# An antibody Fv against a four helix bundle protein

The target was a four helix bundle protein from Bacteroidota.

Target sequence: MKGSENIIVKLTFDFALEIINYCETLEANKRFVIANQLLKSGTSIGTNVREAQNAESKKDFIHKFKIAAKEIEETIYWLDLCHFSKSYPDCSHLKTQIQPITKIIKI

Starting Fv, with heavy (H:) and light (L:) chains each numbered sequentially: VH: QVQLVQSGAEVKKPGSSVKVSCKASGGKFRDLTISWVRQAPGQGLEWMGRIILRLFMINYAQKFQGRVTITADESTSTAYMELSSLRSEDTAVYYCASDRQLFPFILDGFAIWGQGTMVTVSS VL: DIQMTQSPSSLSASVGDRVTITCRASQGIDDDGAWYQQKPGKAPKLLIYDATNLETGVPSRFSGSGSGTDFTFTISSLQPEDIATYYCQQTERFKETFGGGTKVEIK

Predicted complex (target, then binder):
């Protein structure tokens, strides 16, 4: 991946890798439903950002970033559920890691 | 509100490079999209590339791919355009310009322009 | 890349005349066209964005129309201060392109 020219592509890719690791921990603890939802939303941020990088028109570019912003809100919700649920593995590093992504993508 | 002020005129020899600066004031630099446009004497406008500062995303016109480098320094609110391997046909006024709206509403016309930087390439 | 074919390349008209300039895009660009005025020794000035919208502070004698591939710029009653070169621009694709320009002179 050549993410050094575009900071948001790198940040969202690195975040997706950490989401995968955390979701594997959730699966090891038999939290399959939450793991599936968090995996989908958490990795979708980066896929939409990468698609926006390859957009050929401004309407497509704007649309992809709007989808990414929606996936951020969903991911934050799932992470909050994990954070406040008794006995779920710690996700504080993910809650920290998503903040700079949120600042870039959301208004 | 936003103003763009460019560096002064330059005289260069063929084969050298030039780096033109574009300092922004009066707004949030990080939310700007800055394009570079040149105009040879008596000729039309030619888009060279852009930087979307919020994303640090850079696009280049195919004609200049490999010769142009666009960079920015947030601490000084300054964008830069460097053109290498200069030839006489690169003699032009180089403008920086900013989109009418802020990120993410890009590609809606250049509402704000720098004053232009004359670059003369001669032997 | 999308080519913008602008015509005419120059014209002369009398004060009070209606002036019409056209641009044709090599591919459809929806309503994503812009028009600029440039006077000698000065940077271009945005007049029209999204084919029909006047930029703030632009006199109402200037107007734009069109969508798709065919775009028209009109000065309803030419004034002495309108002597300039006018450029169209497509703003739909990331690799933006300008028309060749139209030099407007007073007879």
């Amino acid at each position: 991946m050549k993410g050094s020219e575009n900071i948001i592509v790198k940040l969202t890719f690195d975040f997706a890798l950490e989401i995968i690791n955390y979701c594997e921990t959730l699966e090891a603890n038999k939290r399959f439903v939450i793991a599936n939802q968090l995996l989908k939303s958490g990795t979708s941020i980066g896929t939409n950002v990468r698609e926006a990088q390859n957009a050929e028109s401004k309407k497509d570019f704007i649309h992809k970033f709007k989808i990414a912003a929606k996936e951020i809100e969903e991911t934050i919700y799932w992470l909050d559920l994990c954070h406040f649920s008794k006995s779920y593995p710690d996700c504080s590093h993910l809650k920290t890691q998503i903040q700079p992504i949120t600042k870039i993508i959301k208004i | 509100q936003v103003q763009l002020v460019q560096s002064g005129a330059e005289v260069k020899k063929p084969g050298s490079s030039v780096k033109v600066s574009c300092k922004a004031s009066g707004g949030k630099f990080r939310d700007l999209t800055i394009s570079w446009v040149r105009q040879a004497p008596g000729q039309g406008l030619e888009w060279m590339g852009r930087i979307i500062l919020r994303l640090f995303m850079i696009n280049y016109a195919q004609k200049f791919q490999g010769r142009v480098t666009i960079t920015a320094d947030e601490s000084t609110s300054t964008a830069y355009m460097e053109l290498s391997s200069l030839r006489s046909e690169d003699t032009a006024v180089y403008y920086c310009a900013s989109d009418r709206q802020l990120f993410p509403f890009i590609l809606d016309g250049f509402a704000i322009w720098g004053q232009g930087t004359m670059v003369t390439v001669s032997s | 890349d999308i080519q913008m074919t602008q015509s005419p390349s120059s014209l002369s008209a009398s004060v009070g005349d209606r002036v019409t300039i056209t641009c044709r895009a090599s591919q459809g660009i929806d309503d994503d066209g812009a028009w600029y005025q440039q006077k000698p020794g000065k940077a271009p000035k945005l007049l029209i964005y999204d084919a029909t919208n006047l930029e703030t502070g632009v006199p109402s004698r200037f107007s734009g129309s069109g969508s798709g591939t065919d775009f028209t710029f009109t000065i309803s009653s030419l004034q002495p201060e309108d002597i300039a070169t006018y450029y169209c621009q497509q703003t739909e694709r990331f690799k933006e392109t300008f028309g060749g320009g139209t030099k407007v002179e007073i007879k």

All structures and effects on binding described here came from computational prediction, not from laboratory measurement.

## CDR-H3 and the light chain near the target's Lys58 and Phe61

The first design changed H:Leu107Ile in CDR-H3. The leucine lay against the target's Lys58 and hydrogen bonded to it through the backbone (target residues carry no prefix). In predicted binding, this design matched the starting Fv, which remained the working design. Isoleucine still touched Lys58 but lost the hydrogen bond, while L:Thr91 gained a backbone bond to that lysine. The exchange may have been roughly even.

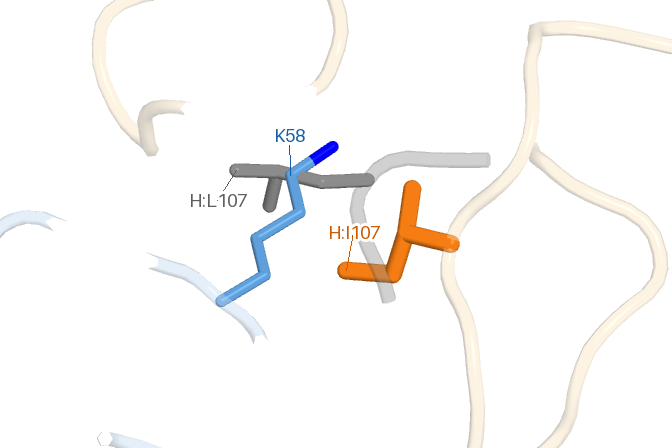
H:Leu107Ile beside Lys58, with the old side chain in gray, the new one in orange and the target in blue. In every panel, a dashed line is a polar contact in that particular model; only those that persist from model to model count as bonds in the text.

Next came H:Ile106Phe/L:Asp30Glu/L:Glu92Tyr. H:Ile106 had touched Phe61, L:Asp30 had formed a salt bridge with Lys59, and L:Glu92 had rested on Ser57 while bonding backbone to backbone with Lys58. Predicted binding improved, and this became the working design.

The new phenylalanine touched both Phe61 and Lys58 and made a backbone hydrogen bond to the lysine, while the two light chain replacements kept their predecessors' contacts. L:Thr91 and L:Arg93 gained hydrogen bonds to Lys58 and the Glu56 backbone, respectively. On the other side of the balance, H:Arg50 came close to the like-charged Lys58, H:Leu107 lost its hydrogen bond, H:Ile52 left Phe61 and H:Met57 left Gln53. An aromatic ring plausibly suited the surface formed by Phe61 and the lysine's hydrocarbon stem, but no single change could be credited.

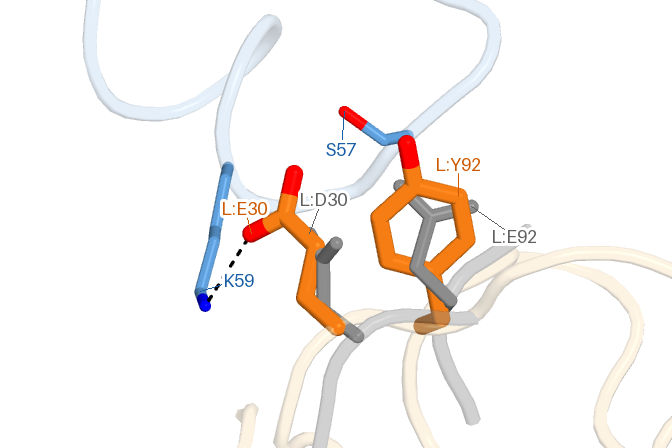
L:Glu92Tyr and L:Asp30Glu with the target's Ser57 and Lys59.

H:Phe103Leu replaced a CDR-H3 ring that lay against Phe61 and Phe65. The variant was predicted to bind about as well as the working design and was not kept. Leucine touched Ile107 instead, and L:Arg93 formed a salt bridge with Glu56. The position apparently tolerated a different hydrophobic side chain with a different partner.

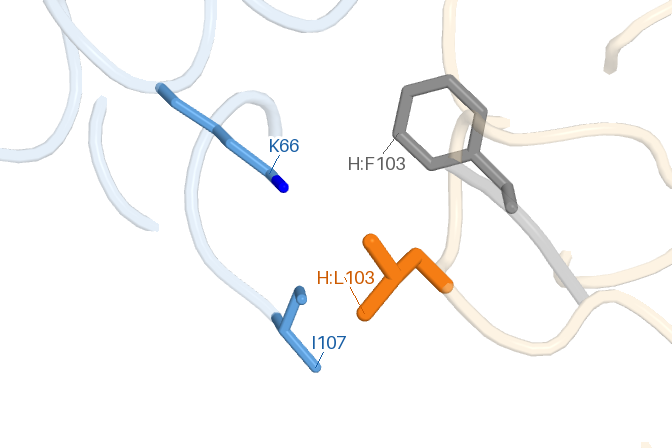
H:Phe103Leu near the target's Lys66 and Ile107, with the old binder superimposed on the new pose.

H:Asp99Glu lengthened an acidic CDR-H3 residue that only grazed Lys58. With it, the modelled grip on the target was about the same, and the aspartate stayed. Glutamate also barely reached the lysine, so the extra length brought no salt bridge. Nearby, H:Phe105 met Ile62 and H:Phe103 left Phe61.

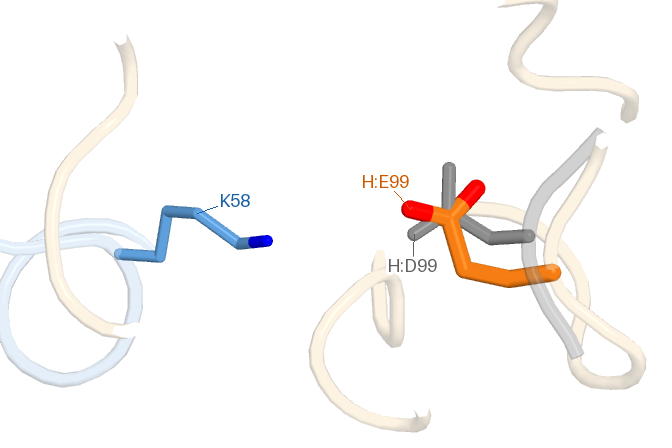
H:Asp99Glu and the target's Lys58.

L:Phe94Met altered a CDR-L3 residue that lay against Lys58 and Phe61. The variant was predicted to bind more strongly and became the working design. Methionine kept both contacts, added Ser57 and bonded backbone to backbone with Glu56. L:Arg93 traded its hydrogen bond to Glu56 for packing against it, and H:Ile52 returned to Phe61. A flexible side chain may have let CDR-L3 settle closer to the target's loop than a rigid ring had.

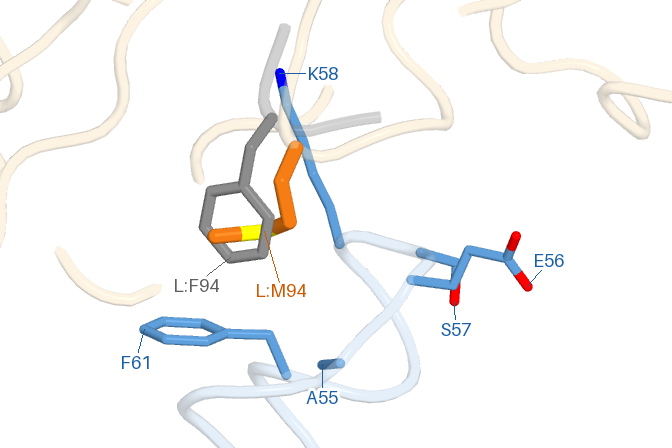
L:Phe94Met with the target's Ala55, Glu56, Ser57, Lys58 and Phe61.

## CDR-H2 and the target's chain ends

H:Leu55Tyr/H:Phe56Gly changed neighbours in CDR-H2. The leucine had touched Phe61 and Phe65, and the phenylalanine had touched Ile7. This design outperformed the working design in predicted binding and replaced it.

Tyrosine kept both aromatic partners and also reached Ile104, while glycine only brushed Glu5, Asn6 and Ile7. H:Met57 gained Phe65, although CDR-H3 lost contacts with Lys59, Lys66 and Ile107. The larger ring may have covered the hydrophobic patch more fully, and glycine may have made room for the target's N-terminal segment. Their contributions were not separated.

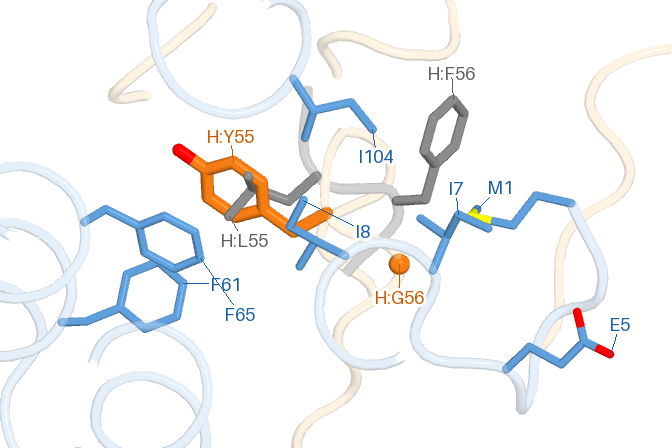
H:Leu55Tyr and H:Phe56Gly with the target's Met1, Glu5, Ile7, Ile8, Phe61, Phe65 and Ile104.

H:Arg54Tyr replaced an arginine that packed against Ile104 and hydrogen bonded to the backbone of Lys103 and Ile104. Predicted binding was severely impaired, and the change was dropped. No reliable pose emerged, so the tyrosine's contacts could not be read. Backbone carbonyls at the end of a helix are good partners for arginine's positively charged hydrogen bond donors, which tyrosine probably could not imitate.

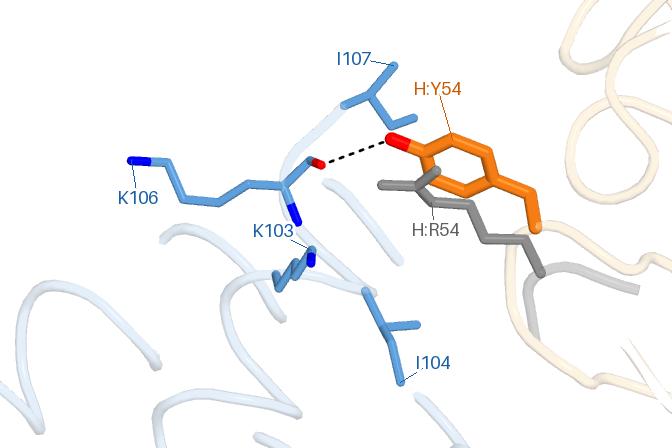
H:Arg54Tyr with the target's Lys103, Ile104, Lys106 and Ile107.

## CDR-L3 and the flanks of CDR-H2

L:Tyr92Thr revisited a position where the tyrosine rested on Ser57 and bonded backbone to backbone with Lys58. The variant was expected to bind more avidly and became the working design. Threonine kept the backbone bond and gave up Ser57, which L:Arg93 now touched. The ring was evidently dispensable, and a small neutral residue may have let its neighbour fit better.

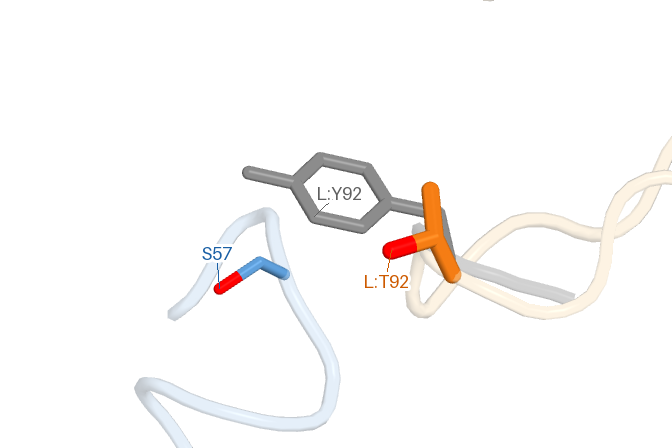
L:Tyr92Thr beside the target's Ser57.

In H:Ile51Leu/H:Ile58Leu/L:Thr91Lys, the first isoleucine had no lasting target contact, the second touched Glu5, and the threonine made a backbone hydrogen bond to Lys58. The modelled grip was worse, and the set was discarded. H:Leu51 remained out of contact, H:Leu58 touched Ser4 instead, and L:Glu96 packed against Lys58. L:Lys91 kept the backbone bond but put a positive charge beside Lys58. Repulsion was a plausible cause, though the leucines could also have contributed.

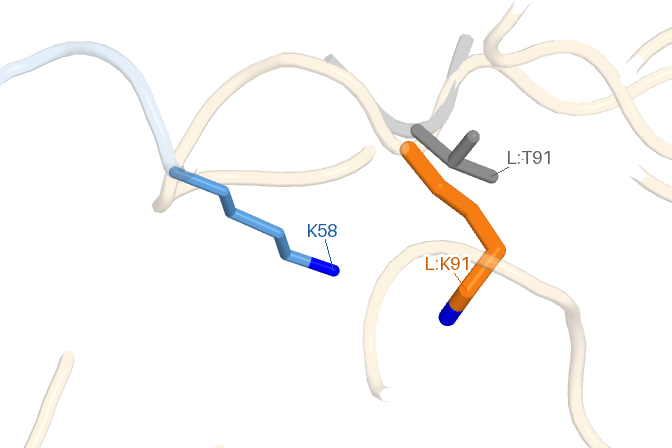
L:Thr91Lys beside the target's Lys58.

H:Gly56Ile/H:Phe106Asn came next. In the working design, the glycine by now bonded backbone to backbone with Asn6, while the phenylalanine touched Phe61 and Lys58 and kept its backbone bond to the latter. The variant was predicted to bind less strongly and was set aside. Isoleucine touched Ile7 but lost the Asn6 bond, asparagine made no lasting contact, and L:Arg93 left Ser57. Either the lost backbone pairing or the lost aromatic packing could have explained the decline.

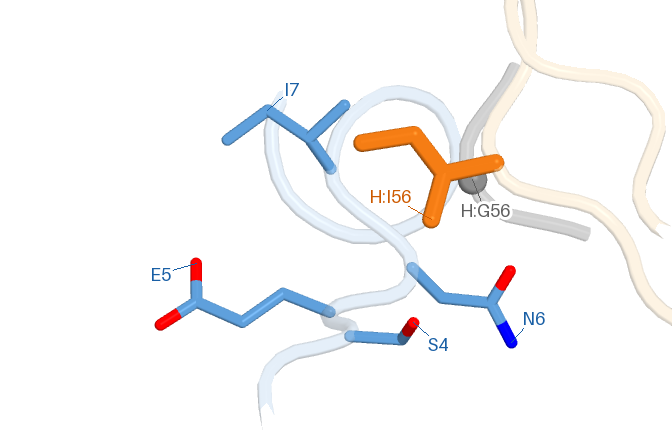
H:Gly56Ile with the target's Ser4, Glu5, Asn6 and Ile7.

H:Arg50Ser/H:Gly56Arg/H:Ile58Leu replaced the arginine near Lys58, the glycine bonded to Asn6 and the isoleucine touching Glu5. This design underperformed the working design in predicted binding and was not kept. Serine and leucine had no stable target contacts, and the new arginine only grazed Asn6. Any benefit from removing a like charge near Lys58 seemed to be outweighed, perhaps by the lost hold on the N-terminal segment.

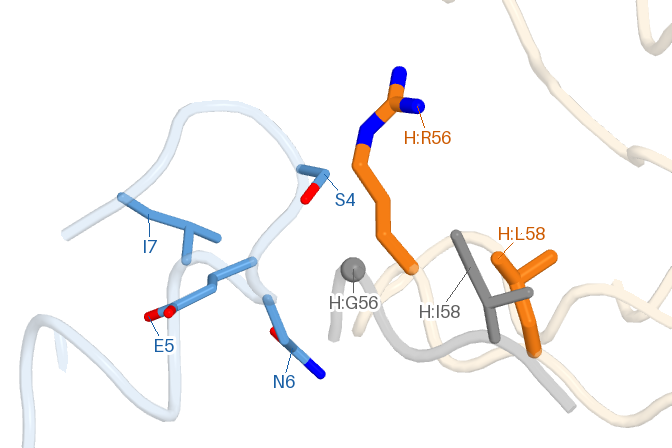
H:Gly56Arg and H:Ile58Leu with the target's Ser4, Glu5, Asn6 and Ile7.

## The surroundings of the target's Lys58

H:Phe106Leu/L:Thr91Val changed residues that each made a backbone hydrogen bond to Lys58, with the phenylalanine also packing against Lys58 and Phe61. Predicted binding was impaired, so both original residues stayed. Leucine touched Lys58 but not Phe61, valine barely met the lysine, and both hydrogen bonds disappeared. Although the backbone made those bonds, the side chains probably helped to position it. Which change mattered more was unresolved.

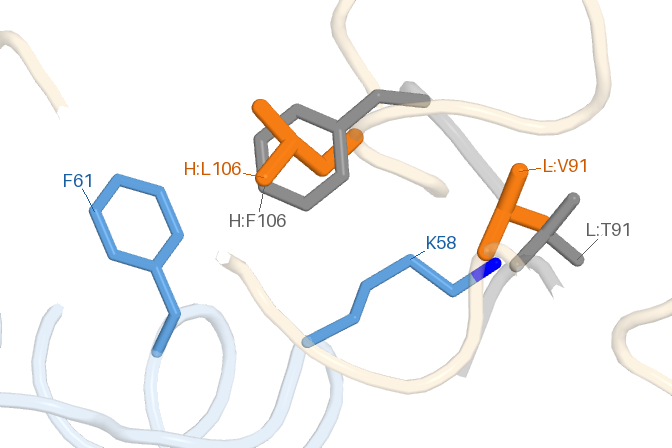
H:Phe106Leu and L:Thr91Val with the target's Lys58 and Phe61.

L:Glu96Pro removed a CDR-L3 glutamate that formed a salt bridge with Lys58. The variant was expected to bind less avidly than the working design and was dropped. Proline made no lasting contact. Lys58 bonded with L:Asp32 and the H:Leu107 backbone instead, and lost contact with H:Phe106 and its closeness to H:Arg50. The glutamate had probably held the lysine in a favorable position, although proline could also have distorted the loop.

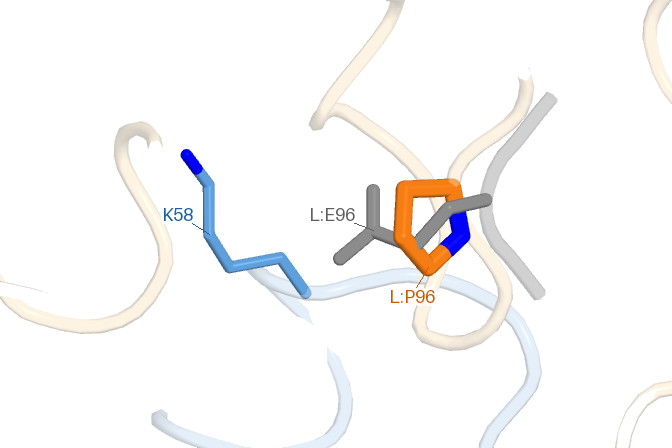
L:Glu96Pro and the target's Lys58.

L:Arg93Ser shortened a side chain that lay along Glu56 and Ser57. The modelled grip was worse, and the arginine was retained. Serine hydrogen bonded to the Glu56 backbone, and L:Glu96 packed against Lys58, but position 93 no longer packed on the loop. The new bond apparently did not replace the coverage of a long side chain.

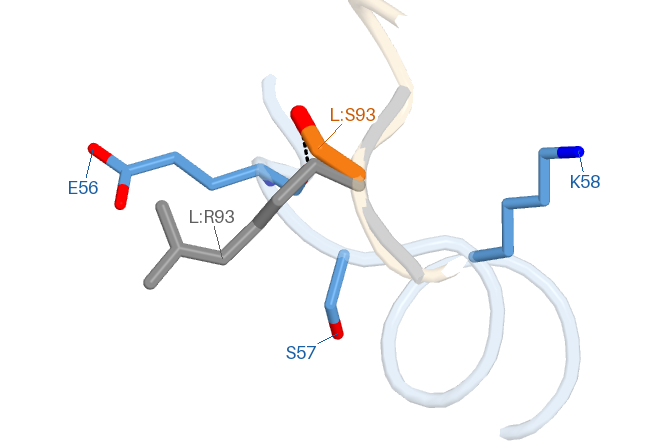
L:Arg93Ser with the target's Glu56, Ser57 and Lys58.

L:Thr92Arg replaced the threonine that bonded backbone to backbone with Lys58. The variant was predicted to bind less strongly and was discarded. The bond survived, as it had with every residue tried here, but arginine brought a positive charge close to Lys59. L:Arg93 also left Ser57, while L:Glu96 packed against Lys58. Repulsion and added bulk were both likely costs.

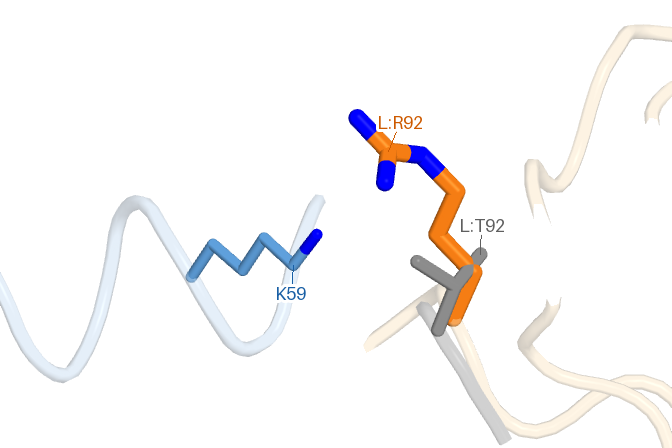
L:Thr92Arg beside the target's Lys59.

## The target's Glu56 loop and C-terminal helix

H:Arg54Gln/L:Arg93Met/L:Met94Leu spanned both chains. H:Arg54 had held the backbone of Lys103 and Ile104, and L:Arg93 had covered Glu56 and Ser57. L:Met94 had touched Glu56, Ser57, Lys58 and Phe61, with a backbone bond to Glu56. In predicted binding, this design fell far below the working design and was not kept.

The light chain replacements preserved those contacts, with leucine adding Ala55, and H:Met57 gained Ile8. Glutamine kept a hydrogen bond to the Ile104 backbone but lost the Lys103 bond and the packing on Ile104. That made position 54 the likeliest cause, though the change was not isolated.

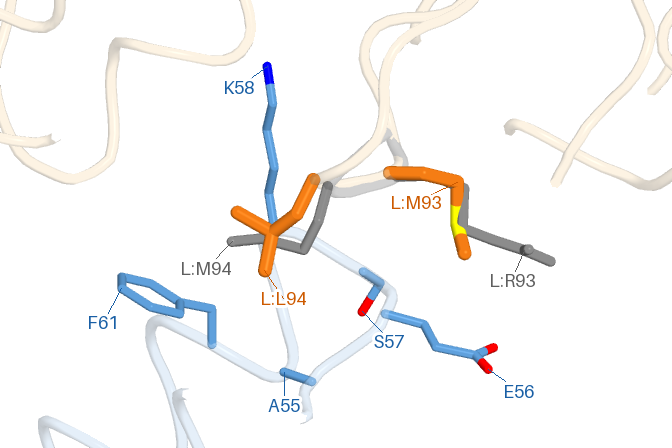
L:Met94Leu and L:Arg93Met with the target's Ala55, Glu56, Ser57, Lys58 and Phe61.

H:Arg54Thr changed only the arginine that packed on Ile104 and bonded to the backbone of Lys103 and Ile104. Predicted binding was severely impaired, and the arginine stayed. The complex had no dependable pose from which to read new contacts. Together with the tyrosine and glutamine variants, this suggested that the site needed arginine's combination of reach, charge and hydrogen bond donors.

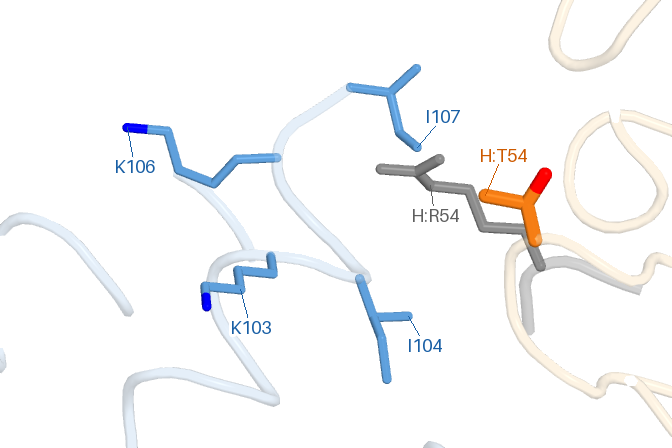
H:Arg54Thr with the target's Lys103, Ile104, Lys106 and Ile107.

## The whole interface

The best design was the one reached with L:Tyr92Thr. Relative to the start, it carried H:Leu55Tyr/H:Phe56Gly/H:Ile106Phe/L:Asp30Glu/L:Glu92Thr/L:Phe94Met. It was predicted to bind far better than the starting Fv, with a confidently modelled interface.

Final sequence: VH: QVQLVQSGAEVKKPGSSVKVSCKASGGKFRDLTISWVRQAPGQGLEWMGRIILRYGMINYAQKFQGRVTITADESTSTAYMELSSLRSEDTAVYYCASDRQLFPFFLDGFAIWGQGTMVTVSS VL: DIQMTQSPSSLSASVGDRVTITCRASQGIEDDGAWYQQKPGKAPKLLIYDATNLETGVPSRFSGSGSGTDFTFTISSLQPEDIATYYCQQTTRMKETFGGGTKVEIK

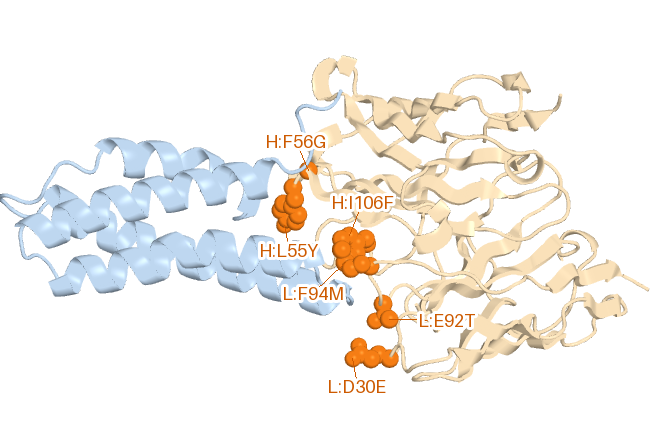
The whole final complex, with the target in pale blue, the binder in pale orange and side chains that differ from the start as orange spheres.

The predictions favored arginine at H:54, holding the backbone of Lys103 and Ile104. They favored hydrophobic cover over Phe61 and Phe65, with aromatic residues at H:55 and H:106 supported by H:Ile52 and H:Met57. Glycine at H:56 appeared to suit backbone pairing with Asn6, though it was never changed alone. Similar side chains were interchangeable at H:99, H:103 and H:107.

Around Lys58, the predictions favored an acidic partner at L:96 and backbone hydrogen bonds from H:Phe106, L:Thr91 and a small neutral residue at L:92. The acidic L:Glu30 and L:Asp32 paired with Lys59. Along Glu56 and Ser57, a long side chain at L:93 and flexible methionine at L:94 did best.

Above all, the predictions argued against replacing H:Arg54. They also disfavored designs that added positive charge beside Lys58 or Lys59, removed L:Glu96, shortened L:Arg93, put a bulky side chain at H:56 or gave up the ring at H:106.